Engineer: The target is ribosome hibernation promoting factor from Planctomycetota: MQVTVSARHMEVSQKLREYAEEKAQKFPHFYDRVLSAEIVFDVEGIRHRCDIIVRGDHHTTFVAKEEHENPYAAFDAAEKDLERQLNRHKERHRNRKHPGMDGSPGGA

The starting minibinder is: QNLPEDEQRAMLEQLLRSIVNRFRSGKIGARKAIRDLRALMRLLNRLRLEPEWVRDFAGRIRAQIRRARAQ

This is the structural model for those sequences.
């Protein structure tokens, strides 16, 4: 999975970059068809924003946008939103792949 | 969530740099820059940092306000 971290109107400290990259490595654990994550930091006045765009196969896209005075908190909120979106999408795909096996494991 | 004091100081430094860079590059005008610098002053006073450091940083904010008014 490709991970990019960039910023507008601010610089991303090495510490913030490493934090965001380490956390983003966990997205495929929630949905293994994830191909890339783009993390964009921004600031307006004293408010930081974090946009995370996760792309999977078949043109699937998951987006979270959060704001906070603290850039780590903006990222954490966006990351948690994406975990929920990815898990929900994974559950939908798991159920569609096994329509005749909902809650009934067949003698495999 | 409480950042360590050194990270709070680093965040404040970056906020000041961002406002100044946007002003110097023309992305914001003097009125907007002063408004953002005053908001930064209010944030500084909320964070309960070491008083000597706060006085120094506040002086830097005021100097930037003065520069924006001279433009």
């Amino acid at each position: 999975m490709q991970v990019t971290v960039s910023a507008r109107h601010m610089e991303v400290s090495q510490k913030l970059r490493e934090y965001a990259e380490e956390k983003a490595q966990k997205f495929p654990h929630f949905y293994d068809r994830v191909l890339s994550a783009e993390i964009v930091f921004d600031v307006e006045g004293i408010r930081h924003r974090c946009d995370i765009i996760v792309r999977g196969d078949h043109h699937t896209t998951f987006v979270a946008k959060e704001e906070h005075e603290n850039p780590y908190a903006a990222f954490d909120a966006a990351e948690k939103d994406l975990e929920r979106q990815l898990n929900r999408h994974k559950e939908r795909h798991r159920n569609r792949k096994h329509p005749g096996m909902d809650g009934s494991p067949g003698g495999a | 969530q409480n950042l360590p004091e050194d990270e709070q100081r680093a965040m404040l430094e970056q906020l000041l740099r961002s406002i100044v860079n946007r002003f110097r590059s023309g992305k914001i005008g003097a009125r907007k820059a002063i408004r953002d610098l005053r908001a930064l002053m209010r944030l500084l006073n909320r964070l309960r940092l070491e008083p000597e450091w706060v006085r120094d940083f506040a002086g830097r904010i005021r100097a930037q306000i003065r520069r924006a008014r001279a433009q």

Analyst: All structures and binding effects here are computed rather than measured, and may be mistaken.

Engineer: How does the binder replacement E7->Y look for binding?

Analyst: Poor; predicted binding deteriorates. E7, in the first helix, lies against target K15 and forms a salt bridge with it. With tyrosine, no reliable bound arrangement emerges. Losing the negative charge beside that lysine is a plausible cause. The starting design remains the current lead.

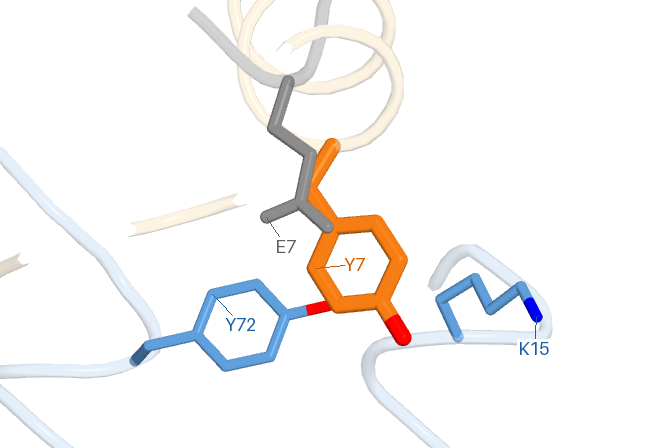
E7->Y near target K15 and Y72, with the old side chain gray, the new one orange and target residues blue. Throughout, dashed lines are the polar contacts of just the one model drawn; the text counts only contacts that most of the models share.

Engineer: How does the R46->K variant stack up against the current lead?

Analyst: Roughly level in predicted binding. Binder R46, in the second helix, makes a salt bridge with target E69, and lysine preserves it. Either positive side chain seems adequate, and the lead keeps arginine.

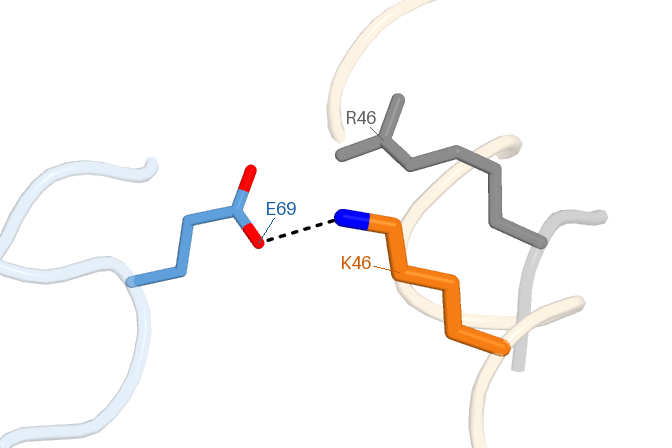
R46->K beside target E69.

Engineer: Would a variant with K27->T and R46->P outcompete the current lead?

Analyst: No, it is predicted to lose. Binder K27, in the loop between the helices, only grazes target H9, while R46 pairs with target E69. The variant cannot be placed with confidence. Proline removes the charge and tends to disrupt helices, so it is the likelier culprit, though the two effects are not separated.

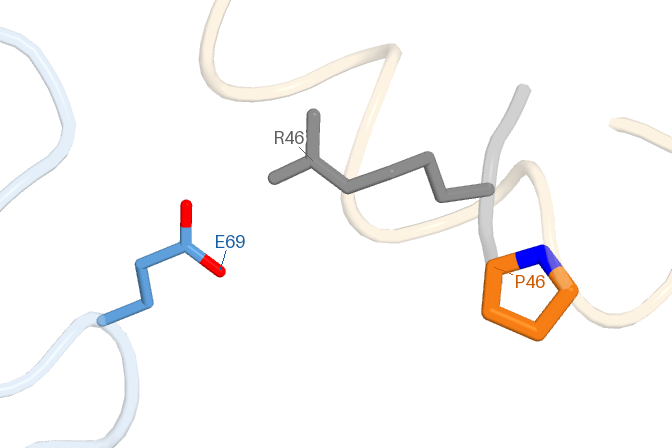
R46->P near target E69, with the variant laid onto the earlier design's pose.

Engineer: Do L3->M and Q14->N make the binder less effective?

Analyst: No, more effective in the prediction, and both are carried forward. In the opening loop, M3 rests on target N70 and Y72 as leucine does. In the first helix, the shorter N14 keeps glutamine's hydrogen bond to the backbone of target E11, with less packing on M10 and E11. Binder E7 also trades its salt bridge with target K15 for a hydrogen bond to S13. Neither replacement can take the credit alone.

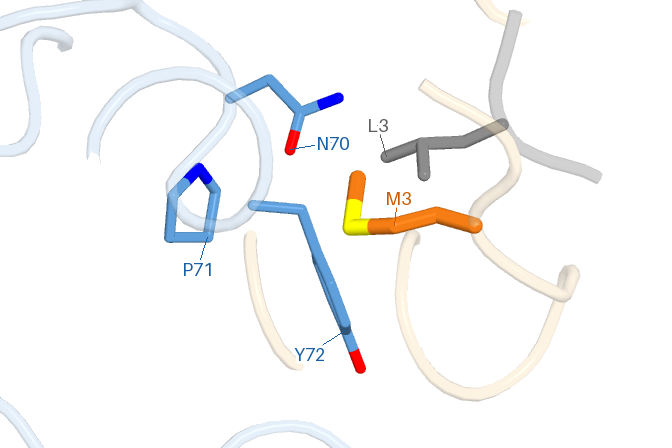
L3->M beside target N70, P71 and Y72.

Engineer: Does a variant with M11->Y, L15->Q and R22->H bind more tightly or more loosely than the current lead?

Analyst: Far more loosely, by prediction. All three sit in the first helix: M11 lies against target H48 and P71, L15 against V43, I46 and H48, and R22 against E44. The variant has no dependable pose. A bulky ring at 11 or a polar amide facing hydrophobic residues could spoil the fit, but the blame cannot be divided.

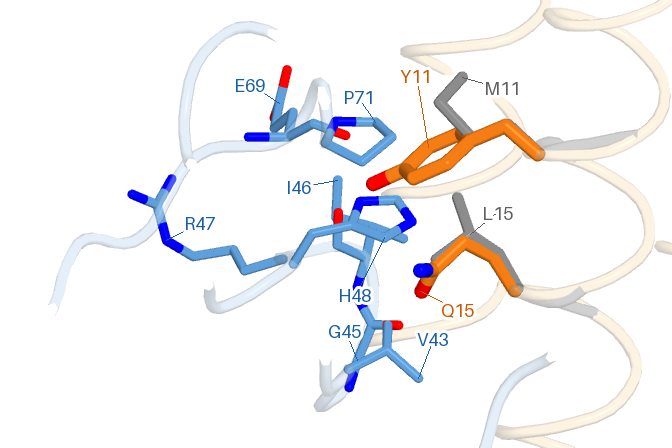
M11->Y and L15->Q laid onto the earlier pose, near target V43, I46, H48 and P71.

Engineer: How does R46->Y look for binding?

Analyst: Unfavorable; computed binding weakens. The salt bridge with target E69 disappears, and tyrosine finds no lasting partner. Elsewhere, binder M3 gains contact with target P71, while binder E7 loses a hydrogen bond to Y72. Since lysine is tolerated at 46, positive charge appears to be what matters.

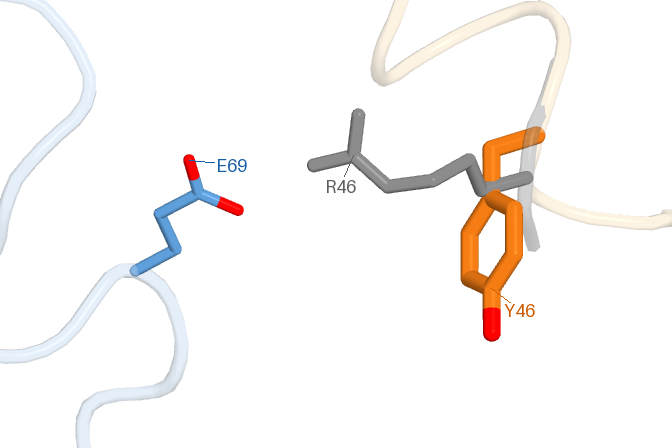
R46->Y near target E69.

Engineer: How does L15->V compare with the current lead?

Analyst: It comes out ahead in predicted binding and becomes the new lead. Binder L15 reaches target V43, I46 and H48, whereas valine rests on I46 alone. A compact hydrophobic group may let the helix settle more comfortably, though the contacts themselves do not explain the gain.

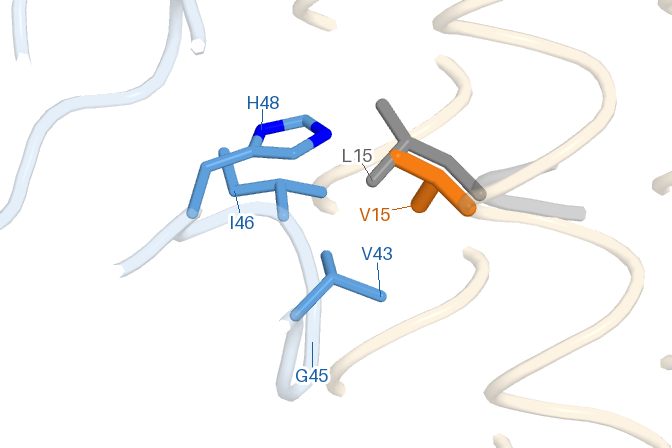
L15->V among target V43, G45, I46 and H48.

Engineer: Would the R22->N variant outcompete the current lead?

Analyst: Plausibly not; the predictions have them evenly matched. Binder R22 hydrogen-bonds to target H9 and the backbone of V43, and lies against E44 in a salt bridge. Asparagine merely brushes E44. Perhaps arginine's polar contacts only just repay the cost of shedding water and ordering a long side chain. R22 stays.

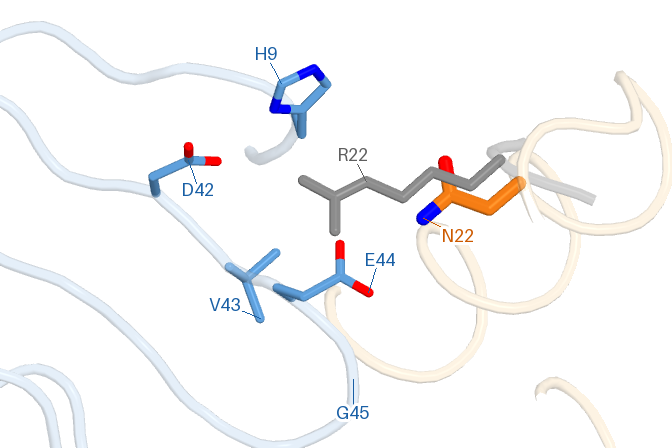
R22->N near target H9, V43 and E44.

Engineer: Do V15->H, R22->W and D36->L render the binder less effective?

Analyst: Yes, far less effective at binding, as modelled. H15 still meets target I46, but brings a larger, polar ring. W22 exchanges arginine's polar contacts for packing on target G45. In the second helix, D36 rests on G45, whereas leucine only skims G45 and I46. Binder M11 also loses target P71 while binder P4 gains Y72, suggesting a shifted fit that cannot be pinned on one replacement.

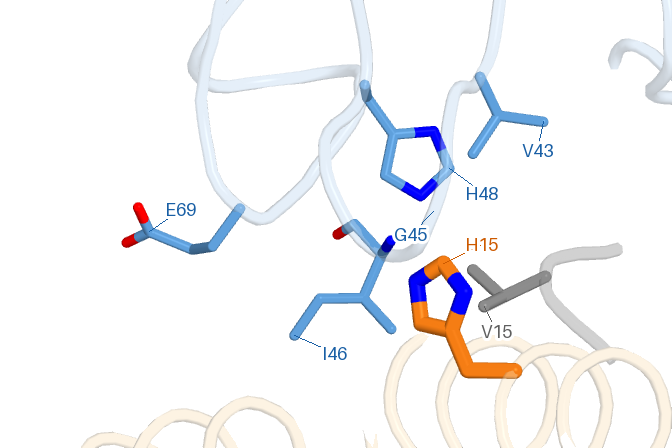
V15->H near target V43, I46 and H48.

Engineer: With Q1->S and R9->Q, is binding tighter or looser than in the current lead?

Analyst: Neither; it is expected to be about the same. At the binder's tip, Q1 makes a backbone hydrogen bond to target N70 and touches A73, while serine only grazes N70. Binder position 9, in the first helix, has no stable target contact with either residue. The tip's contacts look dispensable, and the lead is unchanged.

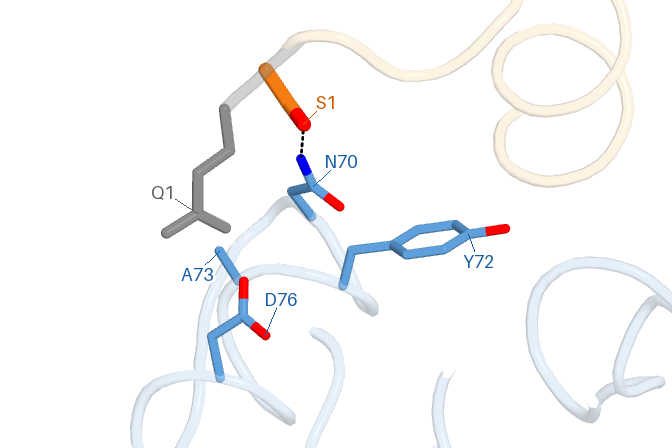
Q1->S near target N70, Y72, A73 and D76.

Engineer: How do E7->I, I19->V and L43->V look together?

Analyst: Very poor; predicted binding falls sharply. Binder E7 hydrogen-bonds to target S13 and Y72 and lies against K15 and Y72. I19, in the first helix, covers target G45, and L43, in the second, lightly touches I46 and E69. No trustworthy pose emerges for the variant. Isoleucine cannot make glutamate's hydrogen bonds, which fits the earlier setback at 7, but the two valines may contribute.

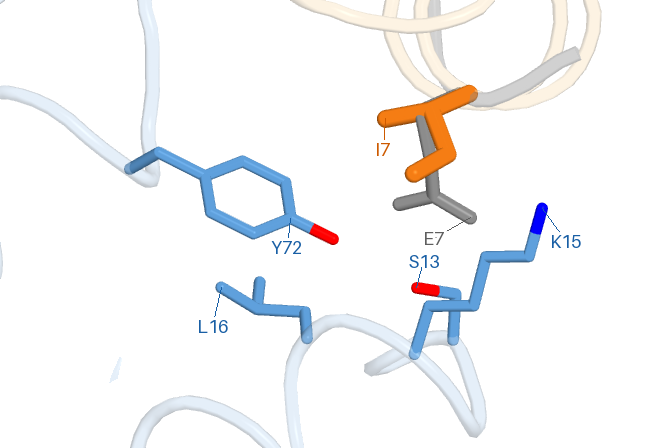
E7->I laid onto the earlier pose, near target S13, K15, L16 and Y72.

Engineer: How does R22->Y stack up against the current lead?

Analyst: About level in computed binding, so it is not kept. Tyrosine lies against target H9 and E44 without arginine's hydrogen bonds or salt bridge. Together with the asparagine result, this suggests that binder position 22 accepts quite different side chains.

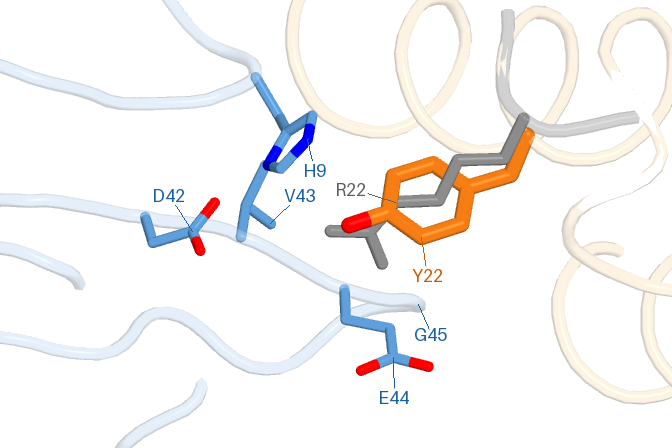
R22->Y near target H9, V43 and E44.

Engineer: Would a variant with M3->A and D6->W beat the current lead to the target?

Analyst: No, it is predicted to lose by a wide margin. Alanine gives up methionine's hold on target N70 and Y72. D6, early in the first helix, forms a salt bridge with target K15, while tryptophan only leans on it. Binder E7 also loses its hydrogen bond to S13 and its packing on K15. Together, the replacements seem to loosen this whole end of the interface.

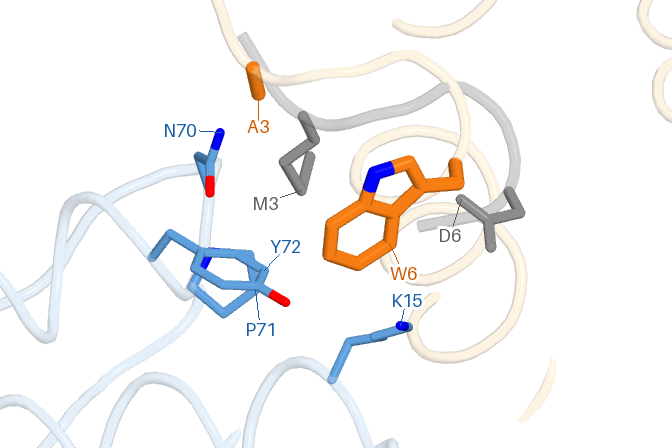
M3->A and D6->W near target K15, N70, P71 and Y72.

Engineer: Does M3->S alone make the binder less effective?

Analyst: Yes, predicted binding is weaker. Small, polar serine makes no persistent contact where methionine covers target N70 and Y72. This isolates position 3 and suggests that it needs a hydrophobic side chain long enough to reach the target's tyrosine ring.

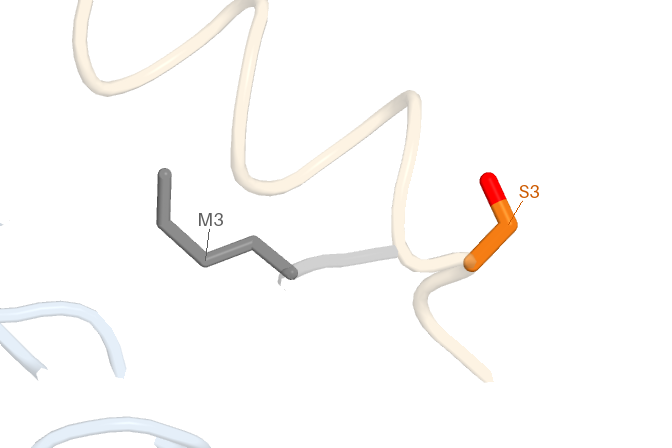
M3->S, with the old binder laid onto the new pose and no target residue close enough to be drawn.

Engineer: Does a variant with N14->R, R22->Y and K27->H bind more tightly or more loosely?

Analyst: Much more loosely than the current lead, according to the prediction. R14 keeps the contact that N14 now has with target M10, but loses the hydrogen bond to the E11 backbone. Y22 touches only target H9, and H27 loses lysine's faint contact with H9. Since R22->Y alone is neutral, the lost bond at 14 is a reasonable suspect, though a combined effect is possible.

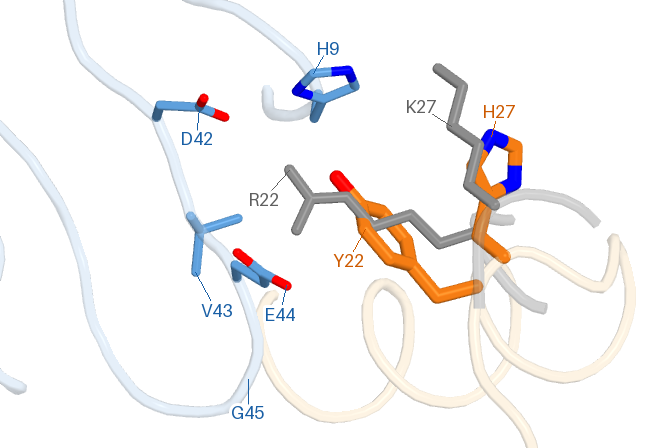
R22->Y and K27->H near target H9, V43 and E44.

Engineer: How do Q1->S, S18->A and L40->A look for binding?

Analyst: Promising: predicted binding improves, and all three enter the lead. S1 gives up the hydrogen bond to target N70 and the contact with A73. A18, in the first helix, skims target H9 and V43 just as serine does. In the second helix, L40 presses on target I46, which alanine hardly reaches. These contacts do not explain the gain. Alanine favors a helix more than serine does, and trimming position 40 might ease crowding, but neither effect is isolated.

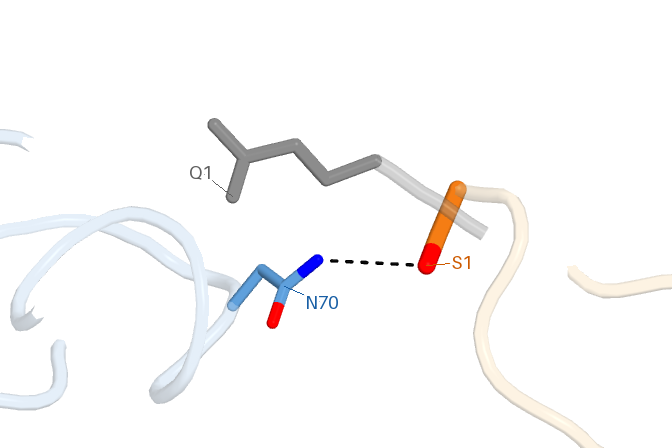
Q1->S near target N70, with the old binder laid onto the new pose.

Engineer: How does a variant with D6->H, A18->G and R46->K compare with the current lead?

Analyst: Far behind it in predicted binding. H6 loses the salt bridge to target K15. G18 still grazes target H9 but no longer V43, and glycine tends to destabilize helices. K46 retains the bridge to target E69 and is tolerated alone in the starting design, so suspicion falls on position 6, position 18 or both.

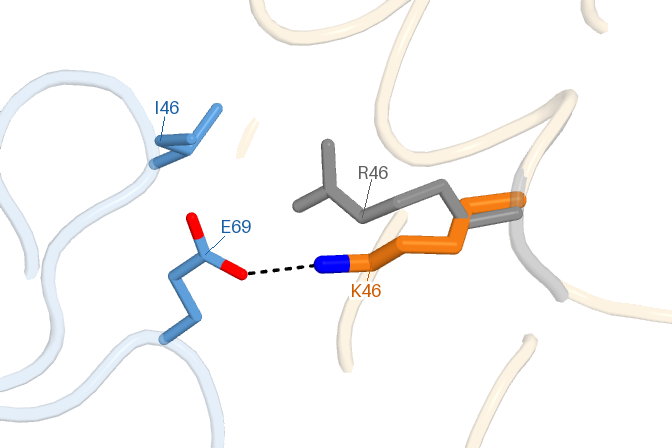
R46->K near target I46 and E69.

Engineer: Would a variant with N2->D, K27->E and M41->N outcompete the current lead?

Analyst: Probably not; their predicted binding is evenly matched, and the lead stands. Binder positions 2, in the opening loop, and 41, in the second helix, have no lasting target contact before or after. Position 27 only brushes target H9 with either charge. All three seem peripheral.

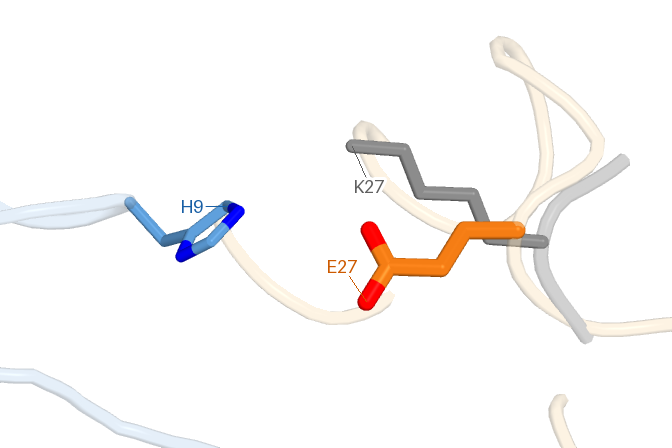
K27->E near target H9.

Engineer: Which design is best overall?

Analyst: The one carrying Q1->S, L3->M, Q14->N, L15->V, S18->A and L40->A, which is predicted to bind far better than the start and has a confidently modelled interface: SNMPEDEQRAMLENVLRAIVNRFRSGKIGARKAIRDLRAAMRLLNRLRLEPEWVRDFAGRIRAQIRRARAQ

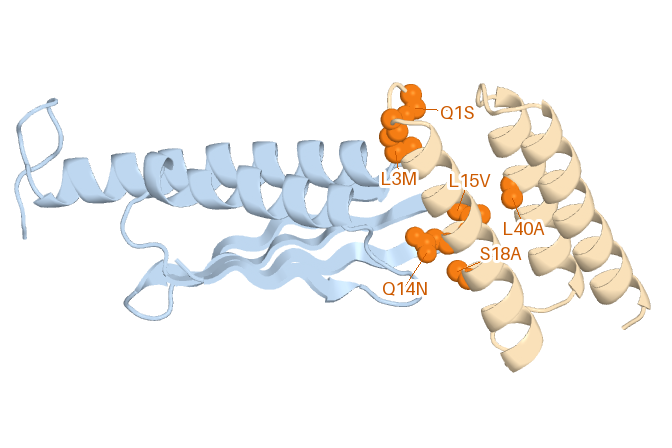
The whole final complex, with the target pale blue, the binder pale orange and side chains that differ from the start as orange spheres.

Engineer: What does this target want from a binder?

Analyst: The predictions favor a compact hydrophobic center around target G45 and I46. Binder V15, A39 and L43 meet I46, while I19 and D36 cover G45. Valine does better than leucine at 15. Nearby, binder M11 lies on target H48 and P71, and position 3 favors a long hydrophobic side chain against N70 and Y72.

Around that center, they favor matched polar partners: acidic residues at binder 6 and 7 by target K15, with E7 hydrogen-bonding to S13 and Y72; an amide at 14 for the backbone of target E11; and arginine or lysine at 46 for target E69. Binder position 22 is tolerant despite its many contacts, and 1, 2, 9, 27 and 41 also appear to allow change.

They argue against shrinking position 3, removing the charge at 7 or 46 and, less certainly because the evidence comes from combined replacements, losing the acid at 6, putting polar residues at 15, adding bulk at 11 or 14, or placing glycine or proline within the helices.